# Nanobody substitutions at a helix-and-strand site on pantoate–β-alanine ligase

A glutamate on one target helix stood at the centre of this site, drawing side chains from both CDR1 and CDR3 of the starting nanobody. The target was pantoate–β-alanine ligase from an unclassified Bradyrhizobium, possibly just one domain of it, and the binder was a 126-residue VHH.

Target sequence: MSSRNRYLIQEERRRAGAIRGGLFAARAEFQAGERDGKELLVIAEQYLETVDRLQYLELFDADTLEPVESPLHRPATLCAAAYIGSTHLIDNVLLDRICPVAAPSCL

Starting nanobody: QVQLVESGGGLVQAGDSLRLSCAASGRKISLYDIAWFRQAPGKEREFVAAINNDGDSTYYADSVRGRFTISKDNAKNTVNLRMNSLKSEDTAIYYCAAMTPSLRNLYRDDGWYTYWGQGTQVTVSS

The predicted pose of the binder on its target:
């Protein structure tokens, strides 16, 4: 593997981490009391400027997967899908007042 | 944060055409679904047209379908609304709005649009 190819893979990994970083930032604000769905989307959005194409960034009801009401009154999932290079990345976090510690989307 | 500024409004006669532009700054327009809404005096704000972030899907209110065309110019960072065959009923303040891309039919719901322009007045006289 050439050093240029290794650099490109590492750069794509760094940008992929920004997607998860944005989702975690929104979850941290939710845990701190933010319940306006639009504000949570704004927080996550700030981390996604470097993706090559943003497919969606959206809140769903955690149980029904239907659109949420704002302010949030029920558990929600914040989902992002984006392209970085040729890679299609999908990630999500659970927004619930009480998250199971073992669940990756809650950590 | 994206800022949106509408332009191109004015006074025209019924049957005329007009082109509105929504210029974005601060962020790339390709990150957002963009919509036009309008509000006539004494009426609720209503959906007019939307274009998804990729620019390949467009949506129209029934009242404007066939007369209005929404398009996106990523190089100029603008969204345009070409309005043909204008009617007095089209008189309103027209607003450009942006939200992050959605898989749902949220594009008609003004409650989910985070960023809004100040509006541009369109007046159609008979």
């Amino acid at each position: 593997m050439s050093s240029r190819n290794r650099y490109l893979i590492q750069e794509e990994r760094r940008r992929a981490g920004a997607i998860r970083g944005g989702l975690f930032a929104a979850r941290a604000e939710f845990q701190a009391g933010e319940r306006d769905g639009k504000e949570l989307l704004v927080i996550a959005e700030q981390y996604l400027e470097t993706v090559d194409r943003l497919q969606y960034l959206e809140l769903f009801d955690a149980d029904t997967l239907e659109p949420v009401e704002s302010p949030l009154h029920r558990p929600a999932t914040l989902c992002a899908a984006a392209y970085i290079g040729s890679t299609h990345l999908i990630d999500n976090v659970l927004l619930d007042r009480i998250c199971p510690v073992a669940a990756p989307s809650c950590l | 944060q994206v800022q949106l500024v509408e332009s191109g409004g004015g006074l025209v006669q019924a049957g005329d055409s007009l082109r509105l532009s929504c210029a974005a700054s601060g962020r790339k327009i390709s990150l957002y679904d963009i919509a036009w809404f309008r509000q006539a005096p004494g009426k609720e704000r209503e959906f007019v047209a939307a274009i998804n972030n990729d620019g390949d899907s467009t949506y129209y209110a029934d009242s404007v379908r066939g007369r209005f065309t929404i398009s996106k110019d990523n190089a100029k960072n603008t969204v345009n609304l070409r309005m043909n065959s204008l009617k007095s009923e089209d008189t309103a303040i027209y607003y450009c709005a942006a939200m992050t891309p959605s898989l749902r039919n949220l594009y008609r719901d003004d409650g989910w649009y985070t960023y809004w322009g100040q509006g541009t007045q369109v007046t159609v006289s008979s």

All structures and binding outcomes described here were computed, not measured. Residues are numbered sequentially along each chain, with no antibody numbering scheme.

The central glutamate was target Glu45. Beside its helix lay a strand region from Arg53 to Phe60, followed by an acidic loop from Leu65 to Glu69. Each candidate was made from the parent sequence, meaning the best design up to that point, and compared with it. Substitutions were always in the nanobody.

## Candidate 1

Changing proline 101 to leucine in CDR3 made predicted affinity far lower. Pro101 had packed against target Leu54 and Gln55 and shared a main-chain hydrogen bond with Leu57. The variant could not be placed reliably, perhaps because the proline ring had held the loop in shape for that bond.

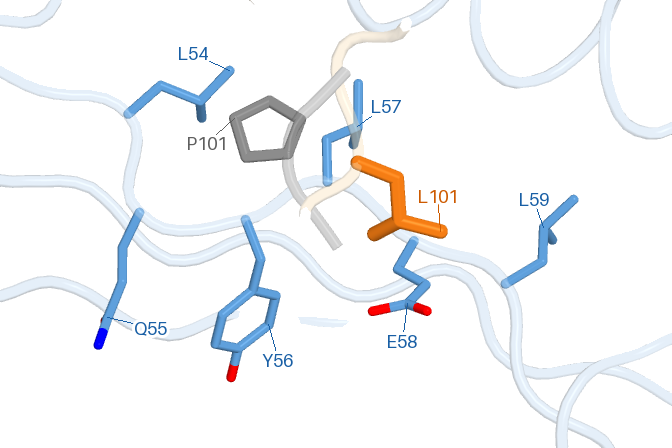
Proline 101 to leucine, overlaid on the parent's pose near target Leu54, Gln55 and Leu57, with the old side chain gray, the new one orange and target residues blue. Each close-up shows one of several predicted models, with close polar atoms joined by dashes; the discussion ignores those that don't recur across predictions.

## Candidate 2

With tyrosine 32 to serine in CDR1, the modelled interaction got weaker. Tyr32 had both lain against target Glu45 and hydrogen-bonded to it. No dependable binding mode emerged; serine keeps a hydroxyl, but probably lacked the reach and surface of the ring.

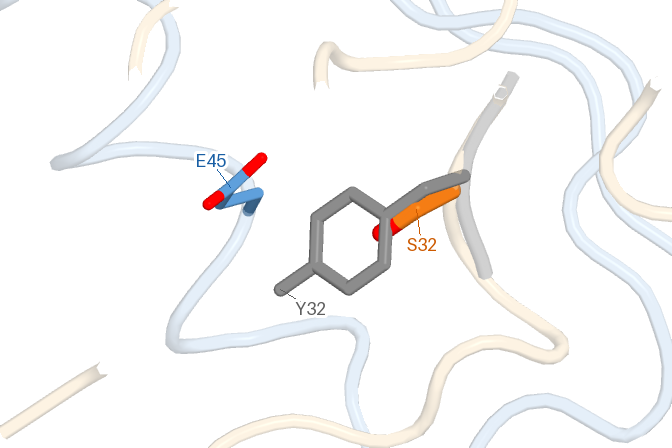
Tyrosine 32 to serine beside target Glu45.

## Candidate 3

Three CDR3 substitutions, proline 101 to arginine, arginine 104 to leucine and tyrosine 113 to tryptophan, together came out behind in the prediction. Pro101 had sat on the target strand, Arg104 had rested on target Glu58, Phe60 and Pro67, and Tyr113 had only grazed target Lys38. The new placement was uncertain. Losing the proline again was a plausible cause, but was not isolated.

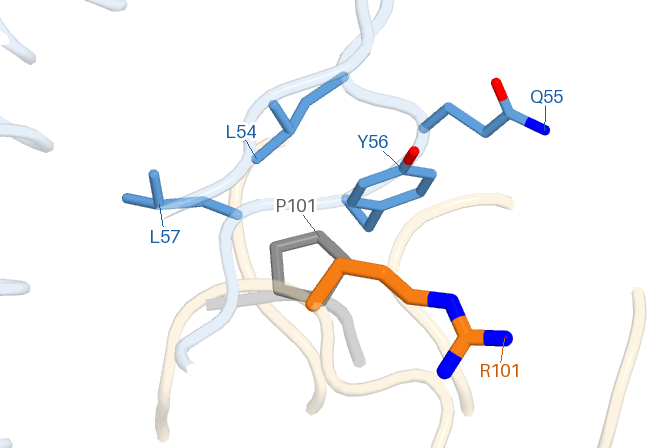
Proline 101 to arginine near target Leu54, Gln55, Tyr56 and Leu57.

## Candidate 4

Arginine 27 to lysine in CDR1, with leucine 103 to valine and arginine 104 to tryptophan in CDR3, made the modelled interface deteriorate sharply. Arg27 had formed salt bridges with target Glu45 and Glu49, while Leu103 had leaned on target Tyr56 and bonded through its backbone to Glu58. Lysine keeps the charge but offers fewer hydrogen-bond donors, and tryptophan is much broader than arginine. Without a trustworthy pose, neither explanation could be checked.

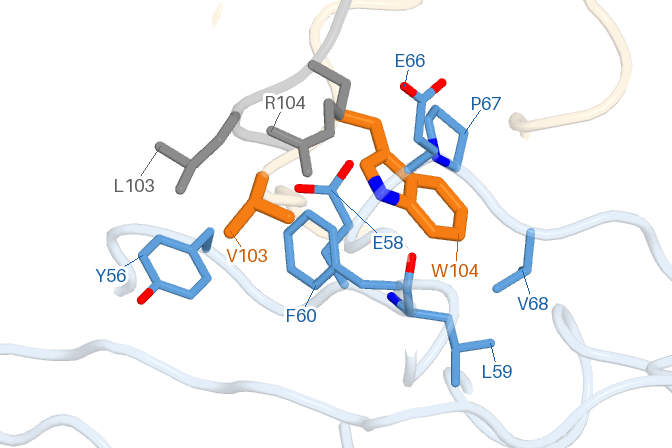
Arginine 104 to tryptophan and leucine 103 to valine, overlaid on the parent's pose near target Tyr56, Glu58, Phe60 and Pro67.

## Candidate 5

Predicted affinity was much lower after aspartate 54 to glutamate in CDR2, plus arginine 104 to tyrosine and glycine 111 to aspartate in CDR3. Asp54 had paired with target Arg53, and the backbone of Gly111 had hydrogen-bonded to target Lys38. The complex was no longer well defined. A longer acid might have misaligned the salt bridge, or replacing glycine might have strained the loop, but the effects were inseparable.

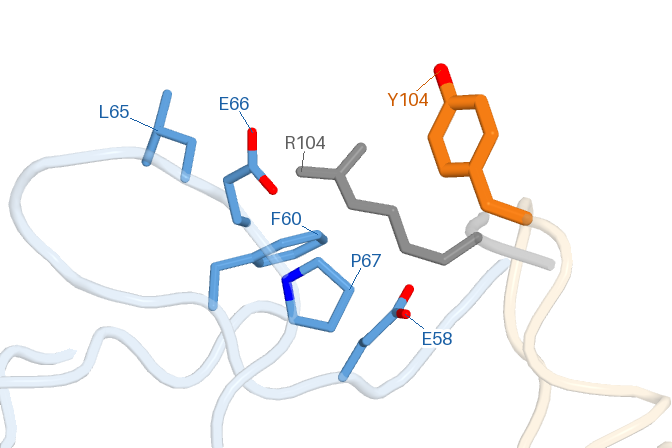
Arginine 104 to tyrosine, overlaid on the parent's pose near target Glu58, Phe60 and Pro67.

## Candidate 6

This candidate combined arginine 27 to tyrosine, arginine 104 to histidine and leucine 106 to phenylalanine, and came out far behind in the prediction. It gave up the Arg27 salt bridges and enlarged the CDR3 residue that had touched target Pro67. No convincing pose resulted. Shedding two positive charges near an acidic surface may have contributed.

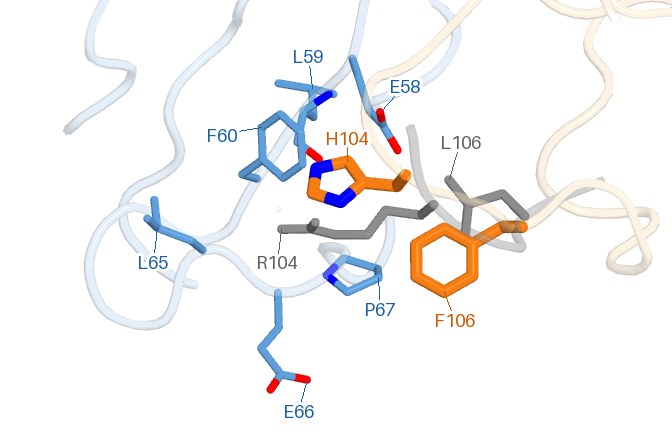
Arginine 104 to histidine and leucine 106 to phenylalanine, overlaid on the parent's pose near target Glu58, Phe60 and Pro67.

## Candidate 7

Isoleucine 34 to threonine in CDR1 left predicted affinity essentially unchanged. Neither residue made a persistent contact with the target, which probably explained the tolerance. The substitution was not kept.

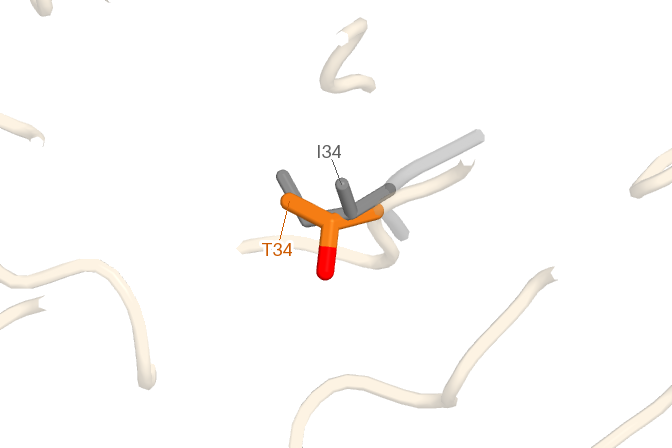
Isoleucine 34 to threonine, with no target residue near enough to draw.

## Candidate 8

The modelled interaction became far weaker with threonine 100 to tryptophan, threonine 114 to aspartate and tyrosine 115 to histidine, all in CDR3. Thr100 had fitted against target Glu45 and Leu57 and hydrogen-bonded to the Leu57 backbone. Thr114 had brushed target Lys38 and Val42, and Tyr115 had bonded to Glu45. The variant found no reliable position. An indole may have been too large between helix and strand, though the other substitutions could also have hurt.

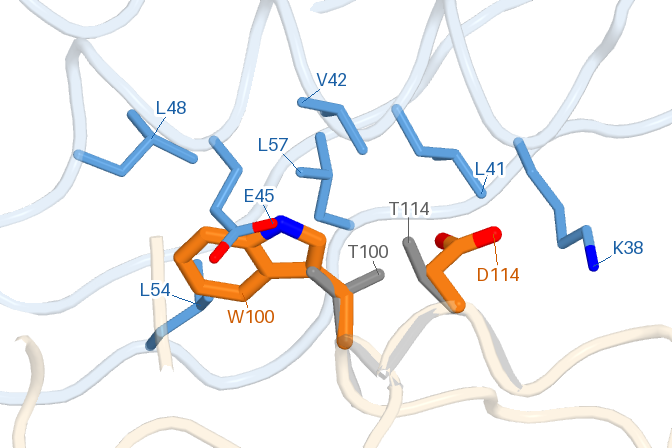
Threonine 100 to tryptophan and threonine 114 to aspartate, overlaid on the parent's pose near target Lys38, Val42, Glu45 and Leu57.

## Candidate 9

Tyrosine 32 to aspartate lowered predicted affinity greatly. Like serine, aspartate removed the ring that had covered target Glu45 and left the binding mode unresolved. It also replaced a hydrogen-bond donor with a negative charge, so repulsion from the glutamate could explain the larger loss.

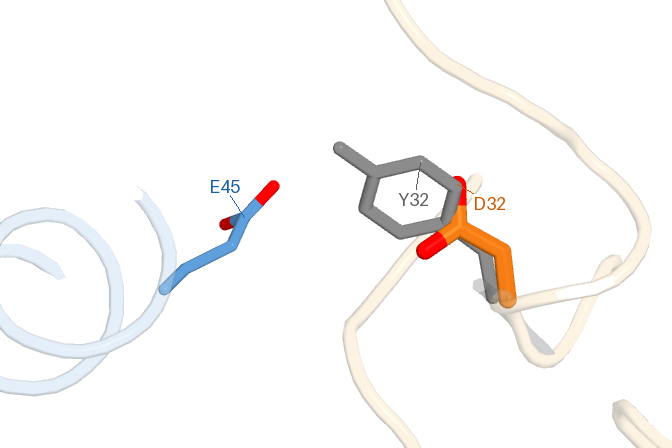
Tyrosine 32 to aspartate, overlaid on the parent's pose beside target Glu45.

## Candidate 10

After serine 102 to asparagine in CDR3, the modelled interface deteriorated. Ser102 had hydrogen-bonded to target Glu58, whereas Asn102 merely rested against it. Binder Thr100 gained packing on target Leu54, but that apparently did not compensate. The short hydroxyl seemed better positioned for this carboxylate than the longer amide.

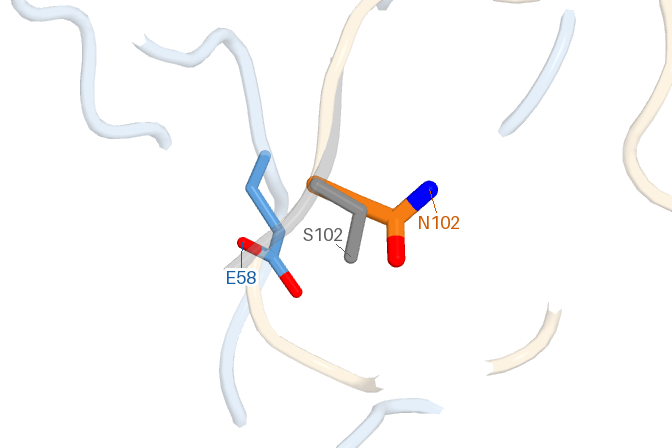
Serine 102 to asparagine beside target Glu58.

## Candidate 11

On its own, arginine 104 to valine came out far behind in the prediction. Arginine had stretched across target Glu58, Phe60 and Pro67, and with valine the nanobody had no well-supported placement. A short, branched side chain probably could not span that patch.

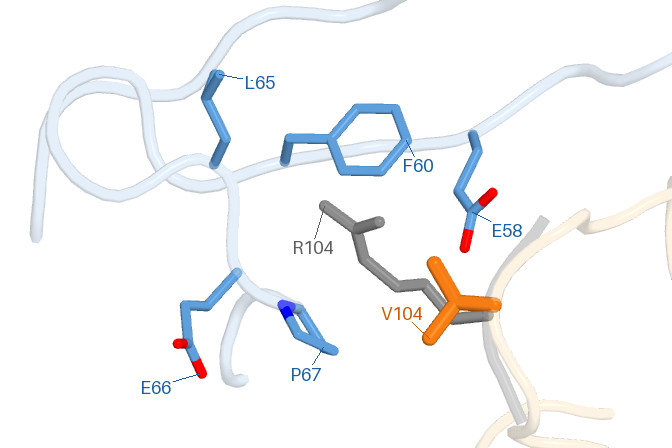
Arginine 104 to valine, overlaid on the parent's pose near target Glu58, Phe60 and Pro67.

## Candidate 12

Tryptophan 112 to arginine in CDR3 made the modelled interaction stronger. Trp112 had packed against target Gly37, Lys38, Leu41, Leu59 and Val68; Arg112 instead hydrogen-bonded to the Val68 backbone. Given the lost packing, the contacts alone did not explain the gain, although a positive charge may have suited the acidic loop. This candidate became the parent sequence.

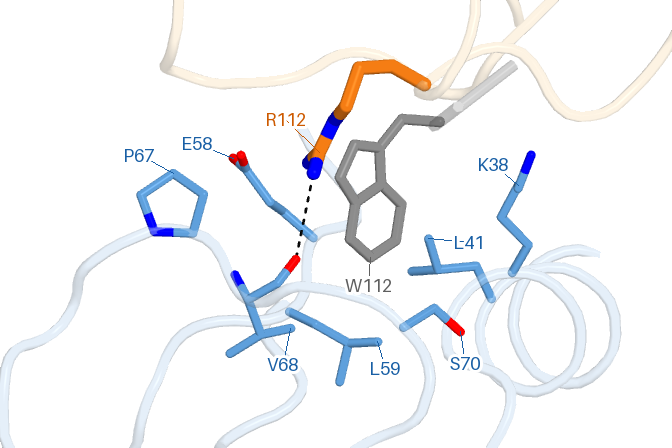
Tryptophan 112 to arginine near target Lys38, Leu41, Leu59 and Val68.

## Candidate 13

With threonine 114 to leucine, predicted affinity was higher. Threonine had hardly reached the target helix, while leucine settled against its Lys38, Leu41 and Val42. The longer hydrocarbon side chain probably buried this largely nonpolar patch more fully. Leu114 joined Arg112 in the parent sequence.

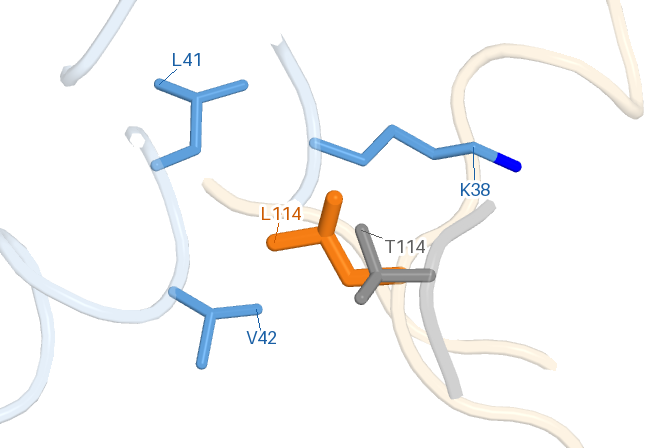
Threonine 114 to leucine beside target Lys38, Leu41 and Val42.

## Candidate 14

Leucine 103 to phenylalanine came out behind in the prediction. Phe103 preserved the packing on target Tyr56 and the backbone bond to Glu58, and additionally reached Phe60. Nothing in those contacts accounted for the loss, though the rigid ring may have fitted less comfortably.

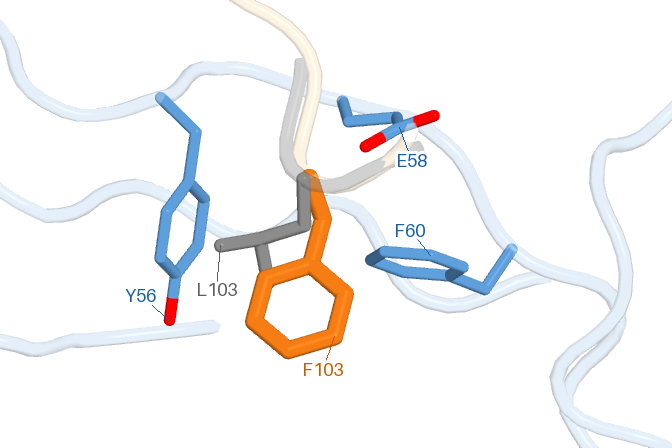
Leucine 103 to phenylalanine near target Tyr56, Glu58 and Phe60.

## Candidate 15

For leucine 103 to valine, the modelled interaction stayed about level. Val103 touched target Tyr56 and Phe60 and retained the backbone bond to Glu58, just as phenylalanine had. Reaching Phe60 therefore seemed to bring no benefit in itself, while a smaller aliphatic residue was tolerated. The parent sequence kept leucine.

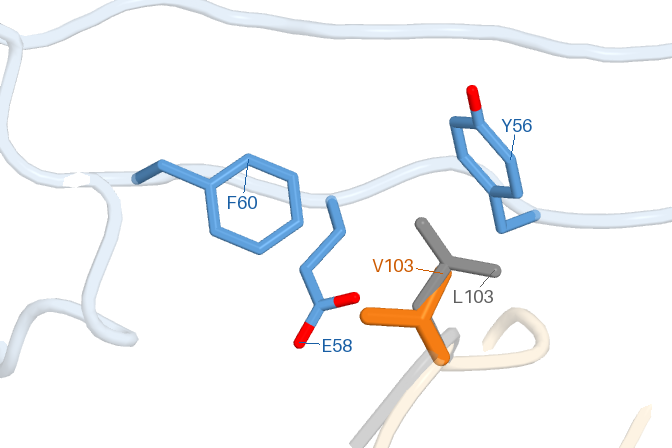
Leucine 103 to valine near target Tyr56, Glu58 and Phe60.

## Candidate 16

Asparagine 53 to aspartate in CDR2, leucine 103 to glutamine and tyrosine 115 to aspartate together made the modelled interface deteriorate severely. Asn53 had hydrogen-bonded to the backbone of target Leu54, and Tyr115 by now rested on target Val42 while bonding to Glu45. No credible pose remained. Both aspartates removed potential hydrogen-bond donors and glutamine made a packing position polar, so any of them could have contributed.

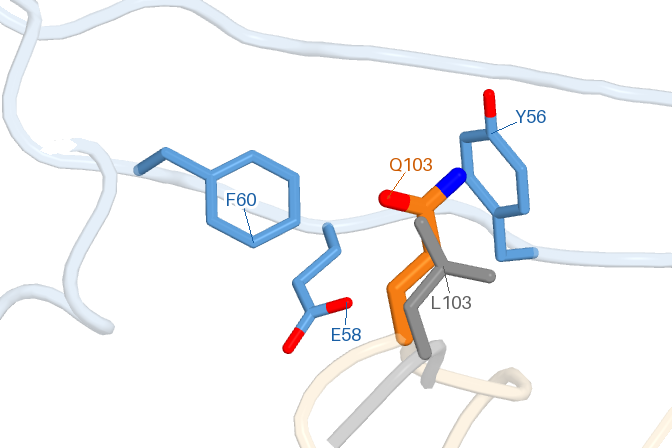
Leucine 103 to glutamine, overlaid on the parent's pose near target Tyr56, Glu58 and Phe60.

## Candidate 17

Predicted affinity was far lower with proline 101 to phenylalanine, leucine 103 to tryptophan and tyrosine 115 to lysine. These put large rings where compact residues had met the target strand and removed the tyrosine bonded to target Glu45. The variant's position was indeterminate. The result agreed with earlier losses at binder positions 101 and 103 without singling out either.

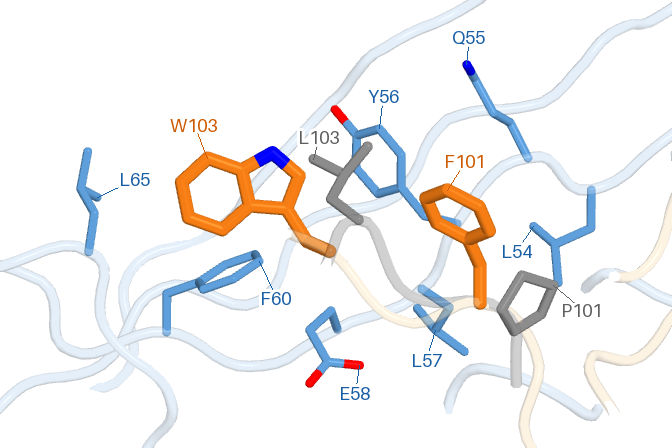
Leucine 103 to tryptophan and proline 101 to phenylalanine near target Leu54, Tyr56, Leu57 and Phe60.

## Candidate 18

With leucine 31 to phenylalanine in CDR1, arginine 104 to tyrosine and arginine 112 to lysine, the modelled interface improved. Leu31 had touched target Glu49, whereas Phe31 lay against Val51, a more natural hydrophobic partner. In the parent sequence, Arg104 had by now shifted to bond with the target Leu65 backbone while resting on Pro67; Tyr104 kept both contacts and added packing on Phe60 and Glu66. Lys112 retained the bond to the target Val68 backbone and gained a salt bridge with Glu69.

Elsewhere, binder Arg27 gained a bond to the target Gln46 backbone, and binder Asp109 came close to the like-charged target Glu69. All three substitutions were kept, but none could be credited alone. Tyr104 had also appeared in candidate 5, so its value may have depended on the accompanying residues.

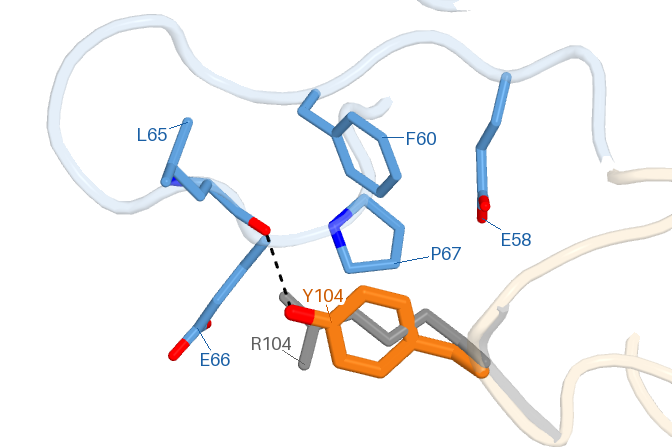
Arginine 104 to tyrosine near target Phe60, Leu65, Glu66 and Pro67.

## The resulting design

Candidate 18 was the best design overall, coming out far ahead of the starting nanobody in the prediction, with a confidently modelled interface. It differed from the start at Phe31, Tyr104, Lys112 and Leu114.

Final nanobody: QVQLVESGGGLVQAGDSLRLSCAASGRKISFYDIAWFRQAPGKEREFVAAINNDGDSTYYADSVRGRFTISKDNAKNTVNLRMNSLKSEDTAIYYCAAMTPSLYNLYRDDGKYLYWGQGTQVTVSS

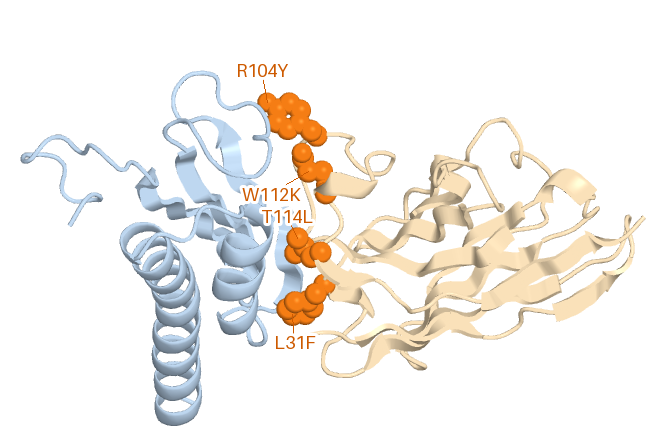
The whole final complex, with the target pale blue, the nanobody pale orange and side chains that differ from the start as orange spheres.

## What the predictions favored at this site

Along the target strand, the predictions favored compact binder residues: Pro101 at Leu57, Ser102 bonding to Glu58, and leucine or valine at 103 against Tyr56. Binder Thr100, Asn53 and Asp54 also contacted this strand, but were changed only in combinations.

On the helix, the models favored binder Tyr32 at target Glu45, accompanied by Arg27 and Tyr115, and hydrophobic Leu114 over target Lys38, Leu41 and Val42. Toward the acidic loop, they favored a basic residue at binder position 112 and a far-reaching arginine or, in the final combination, tyrosine at 104.

The predictions argued against replacing binder Pro101, shortening Tyr32 or Arg104, enlarging positions 102 and 103, and placing an acid beside target Glu45. Additional contacts did not by themselves raise predicted affinity; matching each side chain's reach and charge to its patch appeared to matter more.